# Shaping a nanobody against a lipase helper protein

The target is a lipase helper protein from Limnohabitans sp. 2KL-1, or possibly one domain of it. The binding site lies mostly on helices, with some loop residues near the ends of the chain.

Target sequence: MSALQANLPAQVKAELDAPRQVLLLQHKVEQLREQGASDDEIYRLRAQTVNPEAAARLAELDREEAAWKNRIAQYQVARQQILQSGDSAAQQQAALQQLQMRQFSAQERPRLTAYEGP

Starting nanobody (VHH): EVQLQASGGGLVQPGGSLRLSCAASGIILLFFILSWYRQAPGKQREVVATIDRSGSTYYQDSVEGRFTISRDMAKNTVYLQMNSLKPEDTAVYFCNASRSPSGREDYWGQGTQVTVSS

Here is the predicted structure of the unmutated complex.
Amino acid sequence: MSALQANLPAQVKAELDAPRQVLLLQHKVEQLREQGASDDEIYRLRAQTVNPEAAARLAELDREEAAWKNRIAQYQVARQQILQSGDSAAQQQAALQQLQMRQFSAQERPRLTAYEGP
Amino acid sequence: EVQLQASGGGLVQPGGSLRLSCAASGIILLFFILSWYRQAPGKQREVVATIDRSGSTYYQDSVEGRFTISRDMAKNTVYLQMNSLKPEDTAVYFCNASRSPSGREDYWGQGTQVTVSS
């Protein structure tokens, strides 16, 4: 701990220490996944380490992230097909806009540029 | 109260570097998808870099190889290292923490101006 952190109130210091515990849990989850652990095994680790309610919420976040990755993979394939078509640049741009509006909400669409690399 | 405090912007010559920082209080960033967005005058806000809960990183094609998103969970802070800056990188940059890509539990930092001009 830095000298600055040593002078913080106990409540603030506890908040600074919580990310460390969560990071250790995440590393153990990654180890279990590398060893082929099931979703049930991950749930049990999280439930034992924190509590069942937090484990359920983290499992939901995992499912949402997996679903997002699948949606992005589908988008990337469809986008590449449009870009490799014989259509004009204007036709390709219109098709890309329609693809994005069909598959993503207004809140999600600004995120797509991170997934549009070559 | 949740706060995301972004800093590190400024005026820089082409080819220069800047490091943006976004420190959070009131939430633990490890549980969030973290992104840097930018918005140039007259353009829509778009993501330039994302780091997901597993630590995987994703970049807009125009910045890949030049920008690096990273996080320091002991400091509850996300960074954007911006190298080889170009005039087209001129924009207001915003950090974002979101529980899901659909915008569930979404927090934004104040923008920080980056200007790349000779």

Every structure and outcome here comes from a predictive model, and real binding may differ. Residues are numbered sequentially along each chain, without an antibody numbering scheme. Mutations always belong to the binder, and each candidate is built on the current lead and compared with it.

## Around the three binding loops

Binder L30 in CDR1 rests on target V22, while S54 in CDR2 grazes target K69 and S102 in CDR3 grazes target Q107 and E108. Does a candidate with L30N, S54D and S102R outperform the starting design? No, it is predicted to underperform. N30 hydrogen-bonds to target Q26, and D54 takes over binder D52's salt bridge to K69. However, D54 lies near target E65 and R102 near target R71, so repulsion between like charges may contribute.

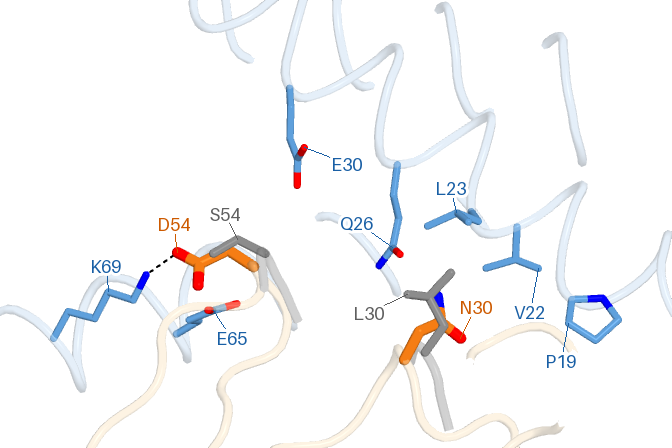
L30N and S54D near target V22, Q26, E65 and K69, with old side chains gray, new ones orange and target residues blue. Here and below, any dashes link polar atoms that lie close in one sampled model; only those that persist from model to model count as bonds in the text.

Binder F31 lies against target V22 and L58, and P101 against target W68. How does the nanobody bind with F31L and P101K? Far more weakly, the model predicts. It cannot place this candidate reliably, so there are no contacts to explain the loss.

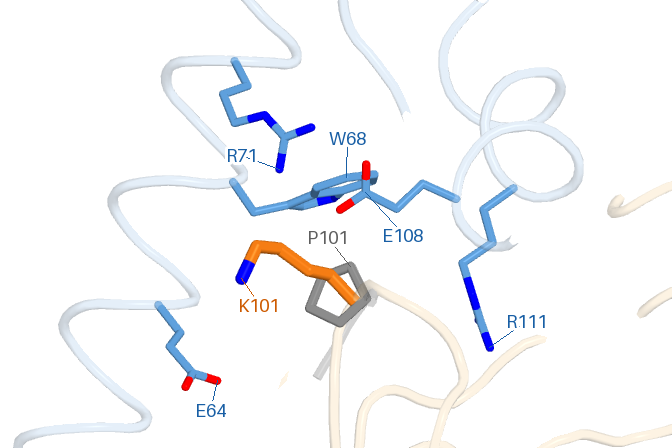
P101K with target E64, W68 and R111.

Binder Y59 makes a backbone hydrogen bond with target A114, and R99 rests on target L61. Could Y59P and R99Q boost affinity? Yes, they are predicted to, and both are carried into the new lead. P59 gives up the backbone bond, but Q99 hydrogen-bonds to target R57, and binder D106 gains a salt bridge to target R111. A neutral glutamine plausibly suits R57's neighborhood better than another arginine, though neither mutation is tested alone.

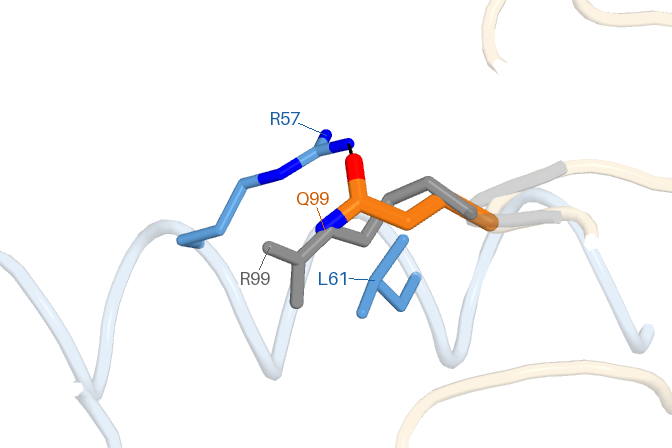
R99Q with target R57 and L61.

## The central helix and its neighbors

Binder D52 forms a salt bridge with target K69, R53 pairs with target D62 and E65, and F31 leans on target L58. If the binder carried F31S, D52K and R53H, would binding get stronger? No, it is expected to weaken greatly. The binder shifts, K52 pairs with E65, H53 hydrogen-bonds to D62, and S31 makes only glancing contact. One new salt bridge probably cannot replace three old ones and an aromatic contact.

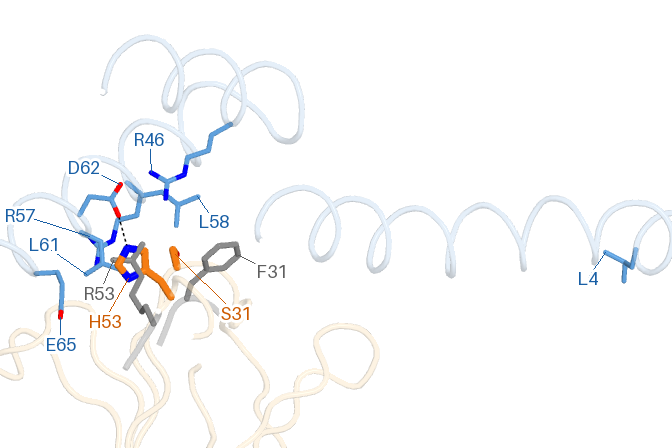
R53H and F31S with target L58, L61, D62 and E65.

Binder I27 has no steady partner, I28 brushes target V22, and P101 sits on target W68. Do I27L, I28K and P101F make a weaker or stronger partner? Weaker, by the prediction. L27 stays unengaged, K28 forms a salt bridge with target D17, and F101 spreads over target E65, W68 and R111. These added contacts do not explain the decline, but losing proline's rigidity in CDR3 might.

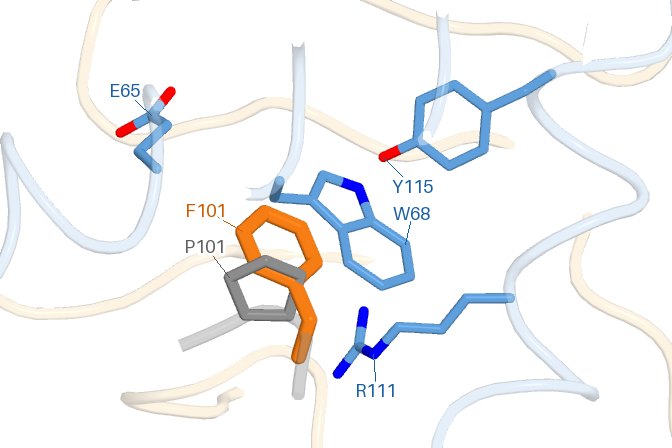
P101F with target E65, W68 and R111.

Binder G26 has no lasting contact, I28 grazes target V22, and D52 pairs with target K69. Does a candidate with G26R, I28L and D52R outperform the current lead? No, its predicted binding is far worse. R26 and L28 find no steady partners, while R52 pairs with target E65 and hydrogen-bonds to target Y115. As with lysine, the bridge to K69 disappears, suggesting that position 52 is better left acidic.

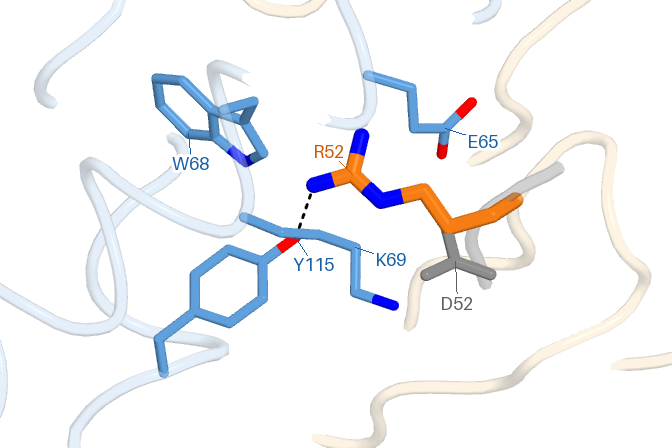
D52R with target E65, W68, K69 and Y115.

## CDR1 and the target's tail

Binder L30 contacts target V22 and Q26, while S35 and G103 brush target R111 and Q107, respectively. How does the nanobody bind with L30F, S35R and G103T? Much more weakly, according to the model. F30 keeps the same partners and T103 grazes R111, but R35 presses its positive charge against that arginine. Repulsion may be why the binder shifts and its framework loses packing on target T113 and A114.

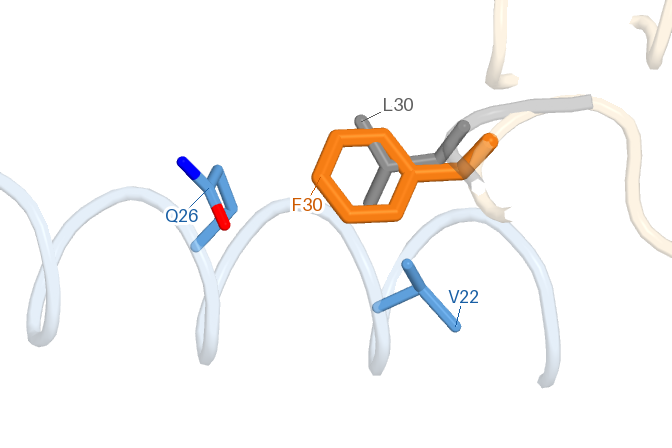
L30F with target V22 and Q26.

Binder Y58 lies on target A114 and Y115, and Q99 hydrogen-bonds to target R57. Could Y58N and Q99R boost affinity? No, they are predicted to reduce it sharply. N58 touches the same residues, but a small amide probably covers them less well than an aromatic ring. R99 returns to target L61 and gives up the bond to R57.

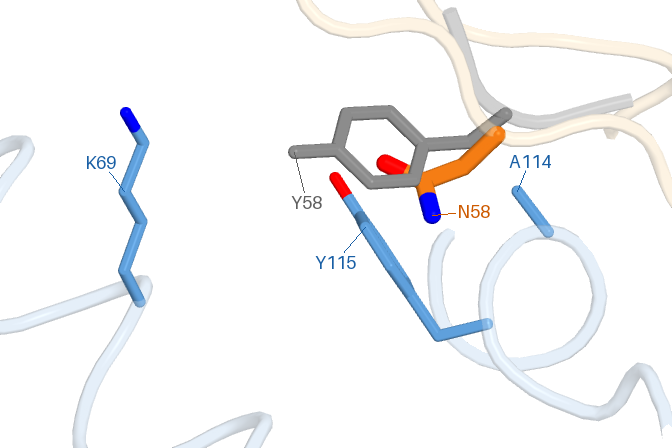
Y58N with target A114 and Y115.

Binder L30 meets target V22 and Q26, I33 skims target R111, and Y58 covers target A114 and Y115. With L30M, I33H and Y58R, would binding get stronger? No, it is expected to weaken greatly. M30 and R58 keep their positions' partners and H33 reaches target E65, but the binder shifts and its Q60 leaves target T113. Losing the ring at position 58 is again a possible cause.

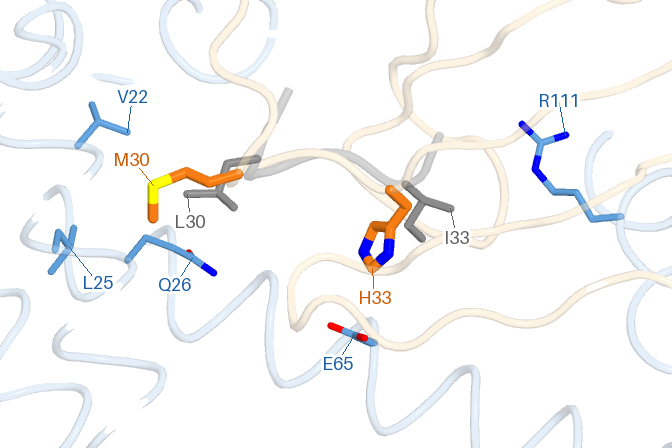
L30M and I33H with target V22, Q26, E65 and R111.

## Across the face of the site

Binder F31 rests on target L58, S56 has no steady partner, and S102 lies against target E108. Do F31I, S56D and S102D make a weaker or stronger partner? Stronger, by the prediction, and all three enter the current lead. I31 only brushes the target and D102 stays against E108, while D56 adds a salt bridge to target K69. That second acid beside the lysine is a plausible source of the gain, although its effect is not isolated.

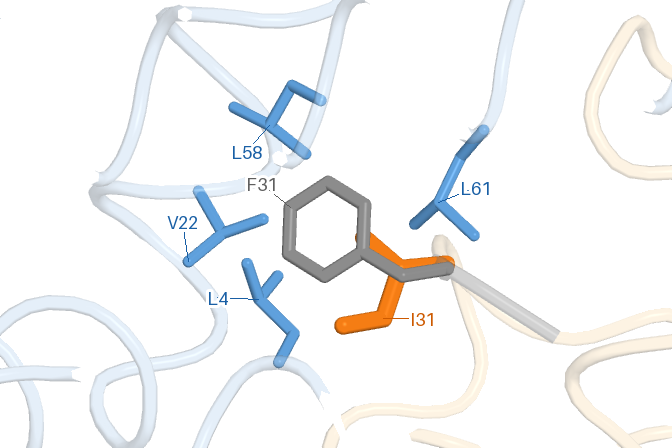
F31I with target V22, L58 and L61.

Binder L30 now nestles against target V22, L23 and Q26, and Y58 still covers target A114 and Y115. Does a candidate with L30N and Y58K outperform the current lead? No, it is predicted to fall far short. No trustworthy complex emerges, so the cause is uncertain, but both mutations put polar groups where largely nonpolar packing had been.

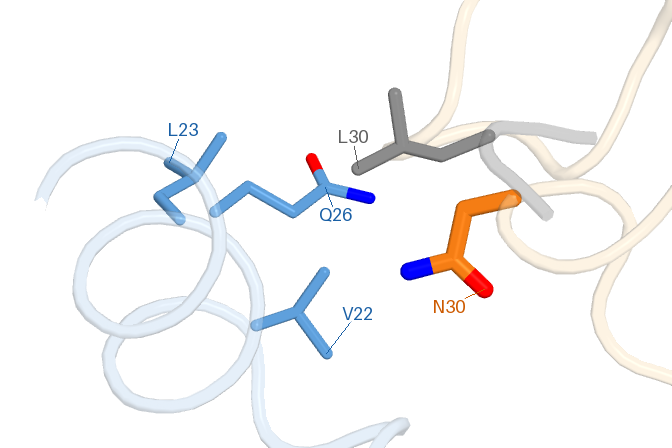
L30N with target V22, L23 and Q26.

Binder T50 grazes target A114 and Y115, and D102 contacts target E108. How does the nanobody bind with T50V and D102P? More weakly, the model predicts. V50 settles on target R111 and A114, and P102 on target W68, E108 and R111. Meanwhile, binder S54 loses its hydrogen bonds to target E65, which may outweigh the added packing.

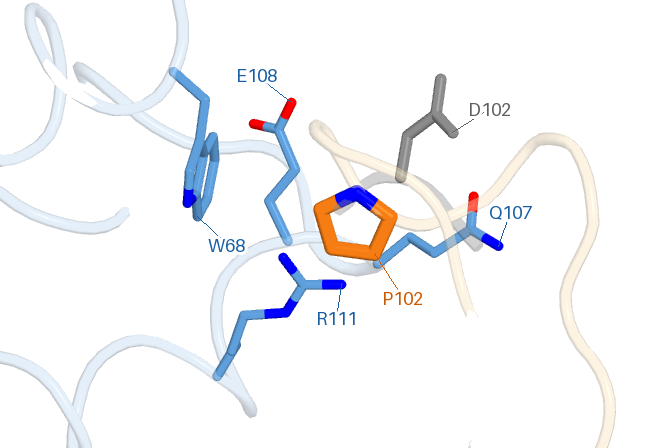
D102P with target W68, E108 and R111.

Binder R53 lies along target L61 and forms salt bridges with target D62 and E65, while Y58 rests on target A114 and Y115. Could R53G and Y58T boost affinity? No, predicted binding drops steeply, and the model finds no convincing placement. Glycine has no side chain to form those bridges and threonine has no ring, so either loss could be responsible.

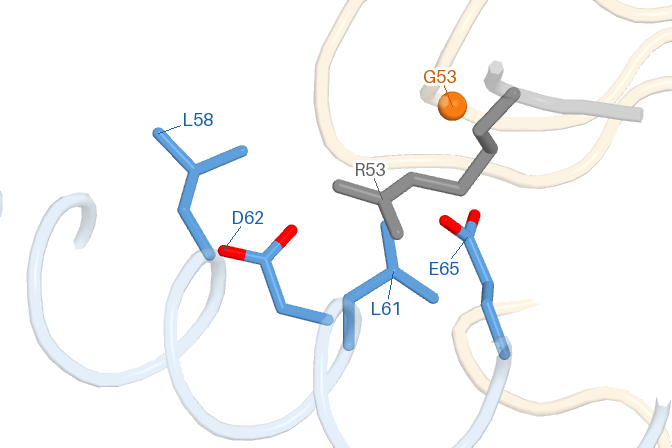
R53G with target L61, D62 and E65.

## The nonpolar patches and the charges beside them

Binder F32 has no steady contact, P59 brushes target A114, and P101 sits on target W68. If the binder carried F32P, P59Y and P101F, would binding get stronger? No, it is expected to weaken. P32 meets target L61, Y59 restores the backbone bond to A114, and F101 extends to target E64 and E65. But the binder shifts, and its D52 and R53 each lose a contact with E65, perhaps because the reshaped loops fit less well.

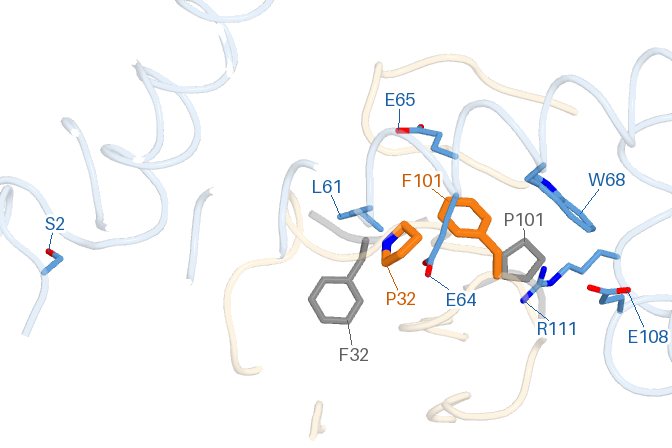
P101F and F32P with target L61, E64, E65 and W68.

Binder I28 touches target A18, P19 and V22, L30 touches target V22, L23 and Q26, and I31 skims target V22, L58 and L61. Do I28L, L30R and I31F make a weaker or stronger partner? Apparently neither: predicted binding is about level, so the lead stays. L28 and F31 reach target L8, while R30 rests on L23 and forms a salt bridge with target E30. This patch seems to accept more than one arrangement.

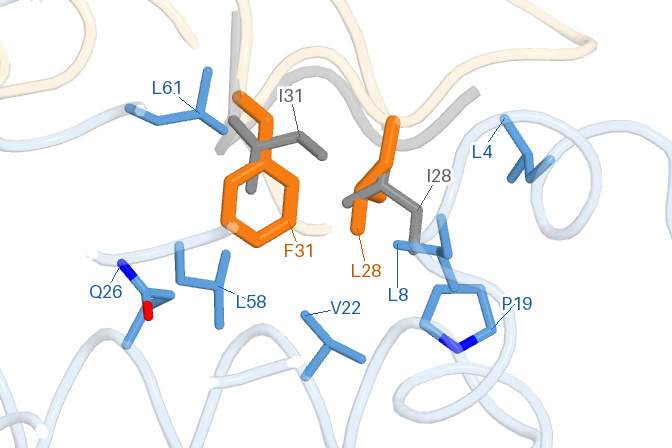
I31F and I28L with target L8, P19, V22 and L58.

Binder D56 pairs with target K69, and N96 lightly touches target R111. Does a candidate with D56E and N96T outperform the current lead? No, it is predicted to do far worse. E56 keeps the salt bridge, T96 has no steady contact, and binder S54 trades its bonds to target E65 for one to K69. The longer acid may disturb this network, but N96T could also be responsible.

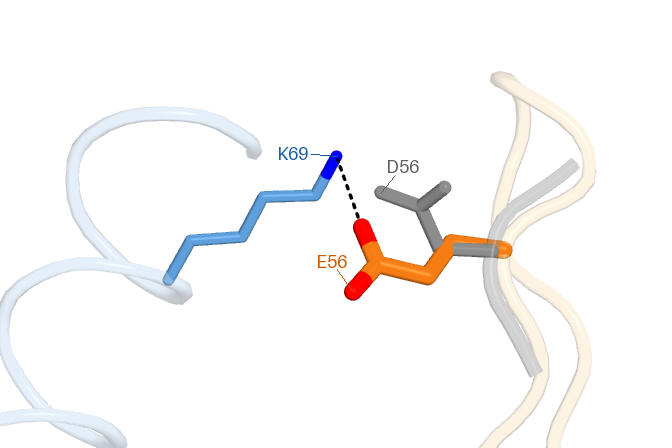
D56E with target K69.

## What this target wants

The best design carries F31I, S56D, Y59P, R99Q and S102D. It is predicted to bind far better than the starting nanobody, with a confidently modelled interface.

Final sequence: EVQLQASGGGLVQPGGSLRLSCAASGIILLIFILSWYRQAPGKQREVVATIDRSGDTYPQDSVEGRFTISRDMAKNTVYLQMNSLKPEDTAVYFCNASQSPDGREDYWGQGTQVTVSS

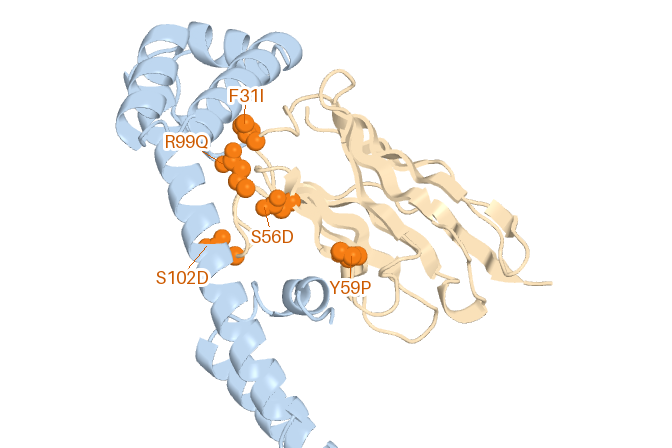
The whole final complex, with the target pale blue, the binder pale orange and side chains that differ from the start as orange spheres.

The predictions favor a CDR2 that matches the charges of the target's central helix: aspartates at binder positions 52 and 56 for target K69, arginine at 53 for target D62 and E65, and serine at 54 to hydrogen-bond with E65. They also favor tyrosine at binder position 58 over target A114 and Y115, since every candidate replacing it fares far worse.

Around that core, they favor proline at binder position 101 against target W68, neutral glutamine at 99 near target R57 and L61, and nonpolar side chains at 28, 30 and 31 around target V22. Arginine at 30 is tolerated in one combination, where it reaches target E30. Framework residues V47 and Q60 add packing around target T113.

The predictions discourage positive charge at binder positions 35 and 52, and extra packing that costs the CDR2 contacts with target E65. Because every candidate combines mutations, each of these preferences is an inference from combined effects.